# Designing a minibinder for a cAMP-binding domain

The target was an Actinomycetota protein annotated as a cAMP-binding domain of CRP or a regulatory subunit of cAMP-dependent protein kinases.

Target sequence: MRLACPFVVVDGAAAPLDGRVRAALAASHLRGLPPGLTAALLEGARCVGVSAGDTMHRVGEDERHVELVVRGLVRVHASAPDGRTLTVRYCPLGALIGTLSLYAEPFVMPVTTQAVVDSELLAIRPGVVRGLADRDVRVARALLHELSERATAFAAEIGGSAFSTVRQRVGRHLLDLAAQCQQGPELVAPISQQELADAVGTVREVVVRTLRELRREGVLETGRHGVRILAPERLSAEAFRPPDGWNTGP

The site was a largely helical surface with a neighbouring strand region, where hydrophobic and charged side chains lay close together. The starting binder, 91 residues long, met it with two helices.

Starting sequence: NRRRRRIRRFLEYFDIRFFQEFQAIEVARAIIKIARRQLENDRDNGGGGSGDDDDDFRFLDSFERHLDRIERLMRRLLRAIEEFEREIERD

Computed backbone of the complex, before any changes:
Amino acid sequence: MRLACPFVVVDGAAAPLDGRVRAALAASHLRGLPPGLTAALLEGARCVGVSAGDTMHRVGEDERHVELVVRGLVRVHASAPDGRTLTVRYCPLGALIGTLSLYAEPFVMPVTTQAVVDSELLAIRPGVVRGLADRDVRVARALLHELSERATAFAAEIGGSAFSTVRQRVGRHLLDLAAQCQQGPELVAPISQQELADAVGTVREVVVRTLRELRREGVLETGRHGVRILAPERLSAEAFRPPDGWNTGP
Amino acid sequence: NRRRRRIRRFLEYFDIRFFQEFQAIEVARAIIKIARRQLENDRDNGGGGSGDDDDDFRFLDSFERHLDRIERLMRRLLRAIEEFEREIERD
């Protein structure tokens, strides 16, 4: 008998989840694990749906978690004292959330996670992940690659800030502002085109052209209340893409 | 002025990000330590001698050197940002 994902319990959607879970695993740093080890890793895992705008894990919580993004987009953010939130990263399909929680003692959540769009996550049991990583170096390697990728991406982001395009800066700012102001399923950045130009360090005419390009591509639309983001996953992927040549190791 | 406030917000972002990513490096180093200990225990208990075990030790050593490189880069960038902050404050 072939059981595509026998250990995953979802709210009545076992068959469709199998294909989506497989796609998420293939997009993740778990993709290199043998099927038997993958099955062991996912022992007792549960699929969890999170509505757009909802907080998943709040700063200060102490419950350990490991979650694989199966569908959607998750924002990780920290709060400044003035109430603003600052995005640490966006977690798309295949991202692992919470790997830091596995080895911290005691664990206290240092940031808040929020679903930006309706999202589905595979909640993997932290004790199972930790136990397998401690016993099988292949699981430890997968976690190390995930942690390395985020550190490398951050180093590239710092260096790339001097080389990020206006389009990238506009996309980052719009997505962050829309997610910060989110009160429902819509992602609206309440900002004028002049305010956006000031925020990203350019002139209004450049912002107008940039928004026109993004509108033509179906990524966003403009209106009386600001900029509505139609394709947040595409906007996130492009806006946070490292410049070519960063990390080539001179 | 508005430029100064914008730059200050930008620098606050990097302080938070540096803190988070240094934590990620610390966790990765802990994972390497645990994995190396596990491989040593397997070898001492008579489970070793395969090429896979030697490859695993080489991977961990190579990965630790990679983390050292990333950490050095991050610390140089942090110092450059701190120097930039000092220059702005003198204005």

All structures and binding changes described here were computed, and none was confirmed by experiment.

## 1. E21W and I34Y

The predicted interaction with the target was essentially unaffected by E21W and I34Y, both in helix 1. Binder E21 had formed a salt bridge with target R150 and packed against R150 and F154. Tryptophan gave up the bridge, kept the packing and added target A151, possibly an even trade. Binder Y34 met target Y103 and D134, as isoleucine had. The starting design remained the current lead.

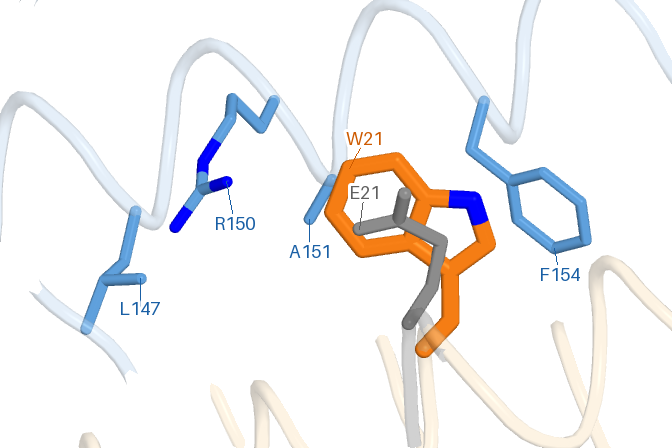
E21W, with the old side chain in gray, the new one in orange, and target L147, R150, A151 and F154 in blue. Here and below, any dashes link polar atoms that lie close in one sampled model; the text follows the consensus of the predictions, so the two can differ.

## 2. V27I, A28I and L73V

For predicted binding, V27I, A28I and L73V were together harmful. In helix 1, binder V27 and A28 had both rested on target L147, with the valine also reaching target L100. Binder L73, in helix 2, had only grazed target A155. The candidate could not be placed reliably on the target and was discarded. Crowding by the larger isoleucines was a plausible cause, but no mutation was tested alone.

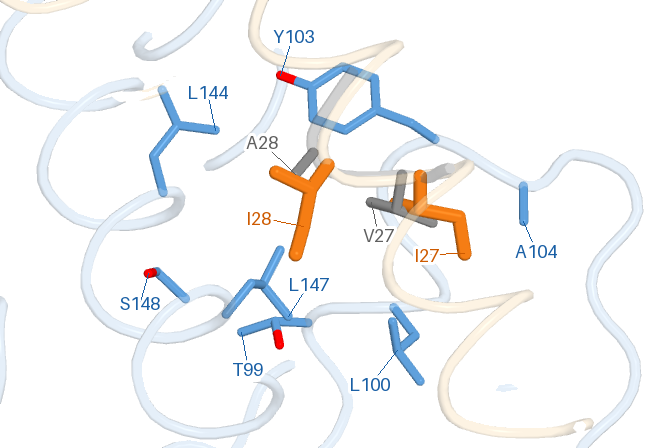
V27I and A28I near target L100, Y103, L144 and L147.

## 3. E21R

The E21R candidate was predicted to bind more weakly than the current lead. It placed a positive side chain where glutamate had paired with the positive target R150. Charge repulsion was a reasonable inference, although no dependable bound structure emerged. The mutation was dropped.

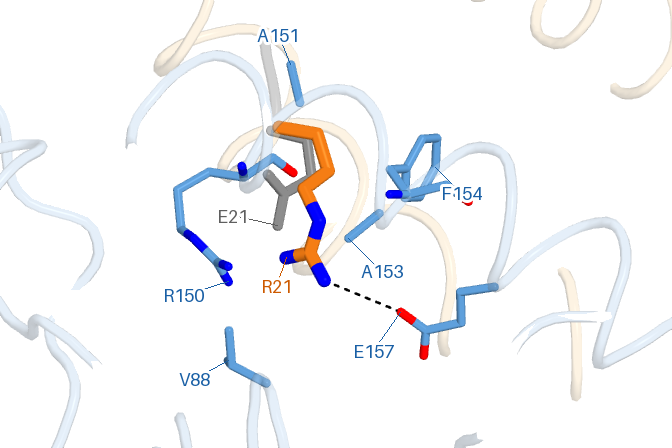
E21R beside target R150, A151, F154 and E157.

## 4. Q38D and F84R

The modelled interaction benefited from Q38D and F84R. Binder position 38, in helix 1, lay against target R135 before and after, and aspartate may have complemented that positive charge, though no salt bridge appeared. Binder position 84, in helix 2, had no stable target contact in either form. Elsewhere, binder V27 gained packing against target Y103. Neither mutation could be credited separately, and both entered the current lead.

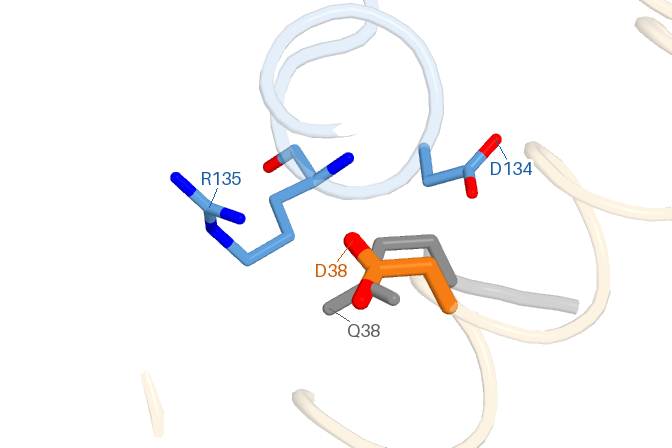
Q38D next to target D134 and R135.

## 5. E21K and A24M

For computed binding, E21K with A24M was severely harmful. Both helix 1 positions had contacted target R150, the glutamate through a salt bridge and the alanine through packing. Lysine may have repelled the arginine while methionine crowded it, but the complex was too uncertain to show either effect. The pair was rejected.

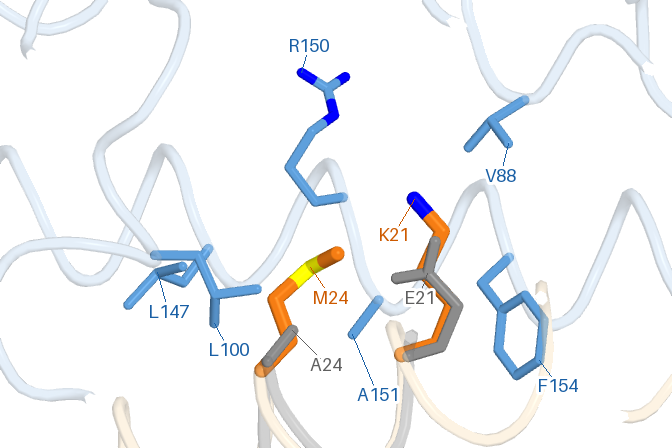
A24M and E21K near target L147, R150, A151 and F154.

## 6. Q20L

With Q20L, the binder was expected to bind more strongly than the current lead. The helix 1 glutamine had only brushed target P110, V111 and R150, whereas leucine packed against target V88, P110 and V111. A nonpolar side chain apparently suited this hydrophobic patch better than an amide, which is costly to remove from water. This candidate became the current lead.

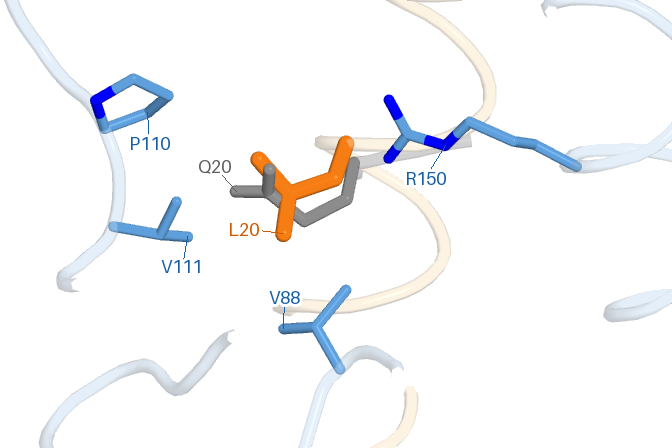
Q20L among target V88, P110, V111 and R150.

## 7. A30V

The predicted interaction improved with A30V. Both side chains at this helix 1 position touched target Y103, but the two extra carbons of valine probably covered more of the ring. Binder E21 also gained contact with target A151. The mutation was carried forward.

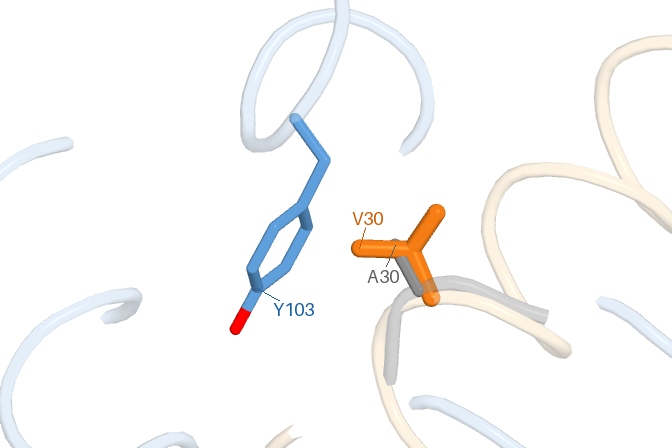
A30V beside target Y103.

## 8. I81W

For modelled binding, I81W was inconsequential. The helix 2 isoleucine had rested against target A162, while tryptophan found no lasting partner. Binder E12 also came near the like-charged target D82. The tolerance of these changes suggested that the lost contact mattered little. The current lead kept isoleucine.

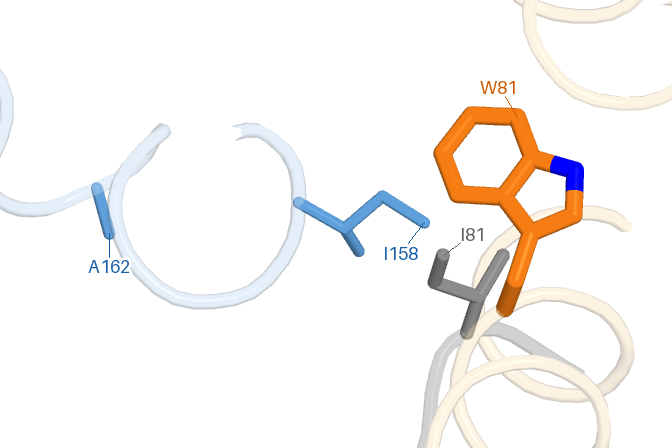
I81W with target I158 and A162.

## 9. R9H and E21R

The candidate carrying R9H and E21R, both in helix 1, was computed to bind less strongly than the current lead. Histidine removed a close approach of like charges between binder R9 and target R84, along with their packing. Binder R21 kept contact with target A151 and F154 but lost R150.

Nearby, the hydrogen bonds from binder Y13 to target E157 and from binder R17 to the backbone of target V88 disappeared. New packing, including binder I16 against target V111, did not appear to compensate. The result agreed with that of E21R alone, although the share of R9H was unknown. Neither was kept.

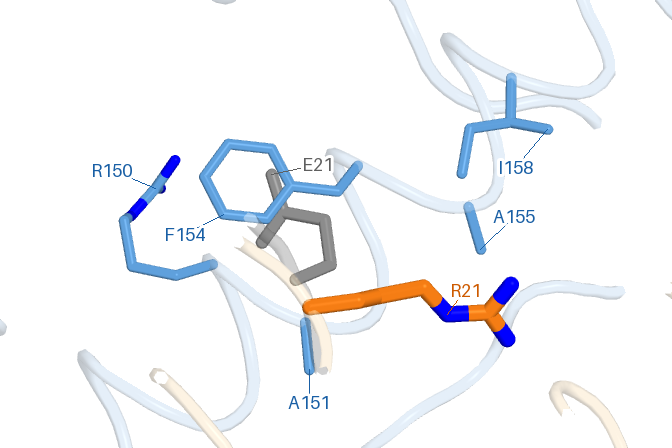
E21R near target R150, A151, F154 and A155.

## 10. F14Q, F18I and E21F

The computed interaction benefited from F14Q, F18I and E21F in helix 1. Binder F14 and F18 had both packed against target F154 and I158, and their replacements made only glancing contacts. Binder E21, which by now showed no salt bridge, had lain against target R150, A151 and F154. Phenylalanine instead covered target A151 and A155, whose small side chains plausibly left room for a flat ring.

The neighbours also shifted. Binder Y13 lost its hydrogen bond to target E157 and gained packing against target A80, while binder R17 moved its hydrogen bond from the backbone of target V88 to that of T87. The gain belonged to the three mutations as a set, and all joined the current lead.

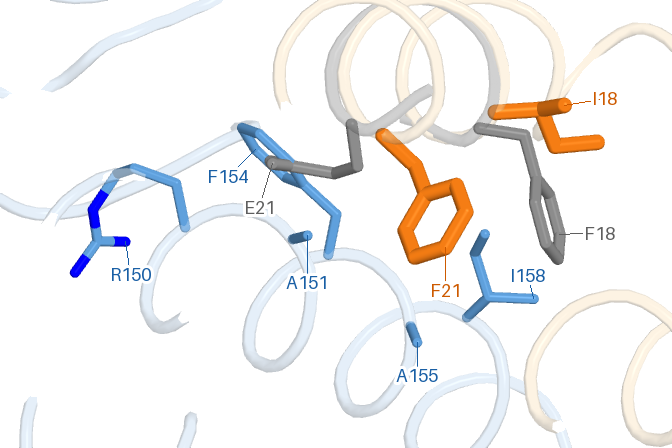
E21F and F18I alongside target A151, F154, A155 and I158.

## 11. Y13D, M74F and A80I

Y13D, M74F and A80I made little difference to predicted binding. In helix 1, binder D13 gave up the tyrosine's packing against target A80 and P81, kept L86 and formed a salt bridge with target R84, perhaps a balanced exchange. In helix 2, binder F74 met target A155 and I158 just as methionine had, and binder position 80 still had no persistent contact. The current lead was retained.

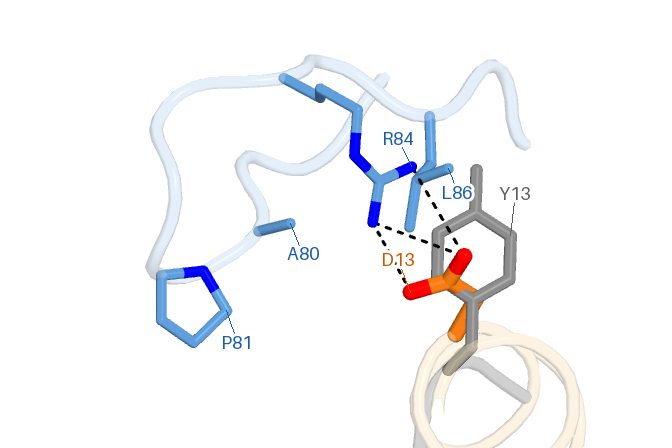
Y13D with target A80, P81, R84 and L86.

## 12. V27N

The V27N candidate was predicted to bind about as strongly as the current lead. Asparagine preserved this helix 1 position's packing against target L100, Y103 and L147 and added hydrogen bonds to the backbone of L100 and Y103. These bonds may only have repaid the cost of burying a polar group. Valine was kept.

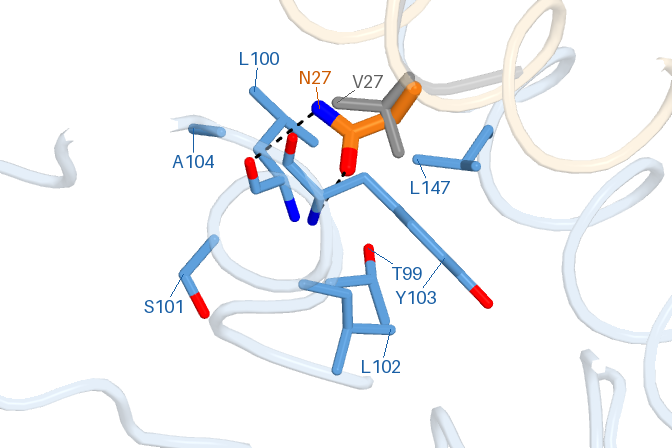
V27N among target L100, Y103, A104 and L147.

## 13. L73R

The modelled interaction was largely unchanged by L73R. The helix 2 leucine had lacked a steady partner, whereas arginine hydrogen-bonded to the backbone of target G245 and lay against W246. Ordering a long side chain against a loop may have cost as much as these contacts supplied. The mutation was not adopted.

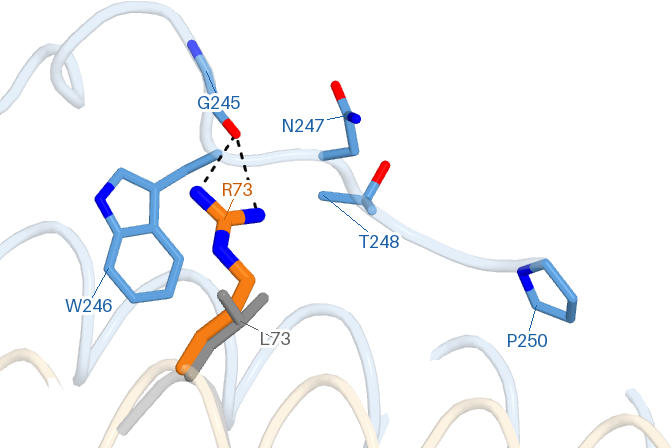
L73R near target G245, W246 and P250.

## 14. F21W, Q23E and F63L

For predicted binding, F21W, Q23E and F63L were together very harmful. In helix 1, binder W21 still covered target A151 and A155, adding contact with F154 and a hydrogen bond to the A151 backbone. However, binder A24 lost contact with target A151, and binder E23 only skimmed target L100, where glutamine had packed. In helix 2, binder F63 had spanned target L144, H145 and S148, but leucine reached only L144. Lost packing may have outweighed the gains, though no single mutation could be blamed. The current lead stood.

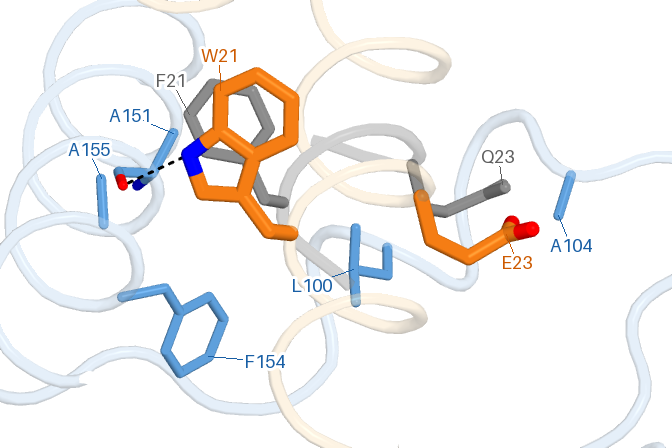
F21W and Q23E with target L100, A151, F154 and A155.

## The final design

Candidate 10 was the best overall and was predicted to bind far better than the starting design. It carried F14Q, F18I, Q20L, E21F, A30V, Q38D and F84R.

Final sequence: NRRRRRIRRFLEYQDIRIFLFFQAIEVARVIIKIARRDLENDRDNGGGGSGDDDDDFRFLDSFERHLDRIERLMRRLLRAIEEREREIERD

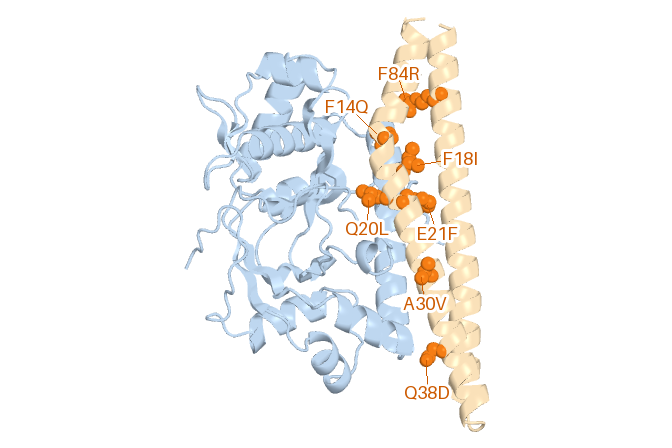
The final complex, with the target in pale blue, the binder in pale orange and the side chains that differ from the start as orange spheres.

## What the target wants from a binder

The predictions favored a mostly nonpolar face on helix 1. This meant leucine at binder position 20 near target V88, valine at 30 against target Y103 and, in the company of F14Q and F18I, phenylalanine at 21 over target A151 and A155. Binder V27, A28, I31 and I32 covered the patch around target L100, L144 and L147, with asparagine also tolerated at binder position 27.

On helix 2, the favored design kept aromatic F59 and F63 against target L144, and nonpolar M74 and L77 against target I158. Salt bridges joined binder R17 to target E157 and binder D56 to target R141, although neither was tested by mutation.

The predictions consistently disfavored a positive charge at binder position 21, near target R150. More tentatively, because these mutations came in groups, they argued against enlarging binder A24 or A28 and against shrinking F63. Additional polar contacts at binder positions 13, 27 and 73 brought no clear predicted gain.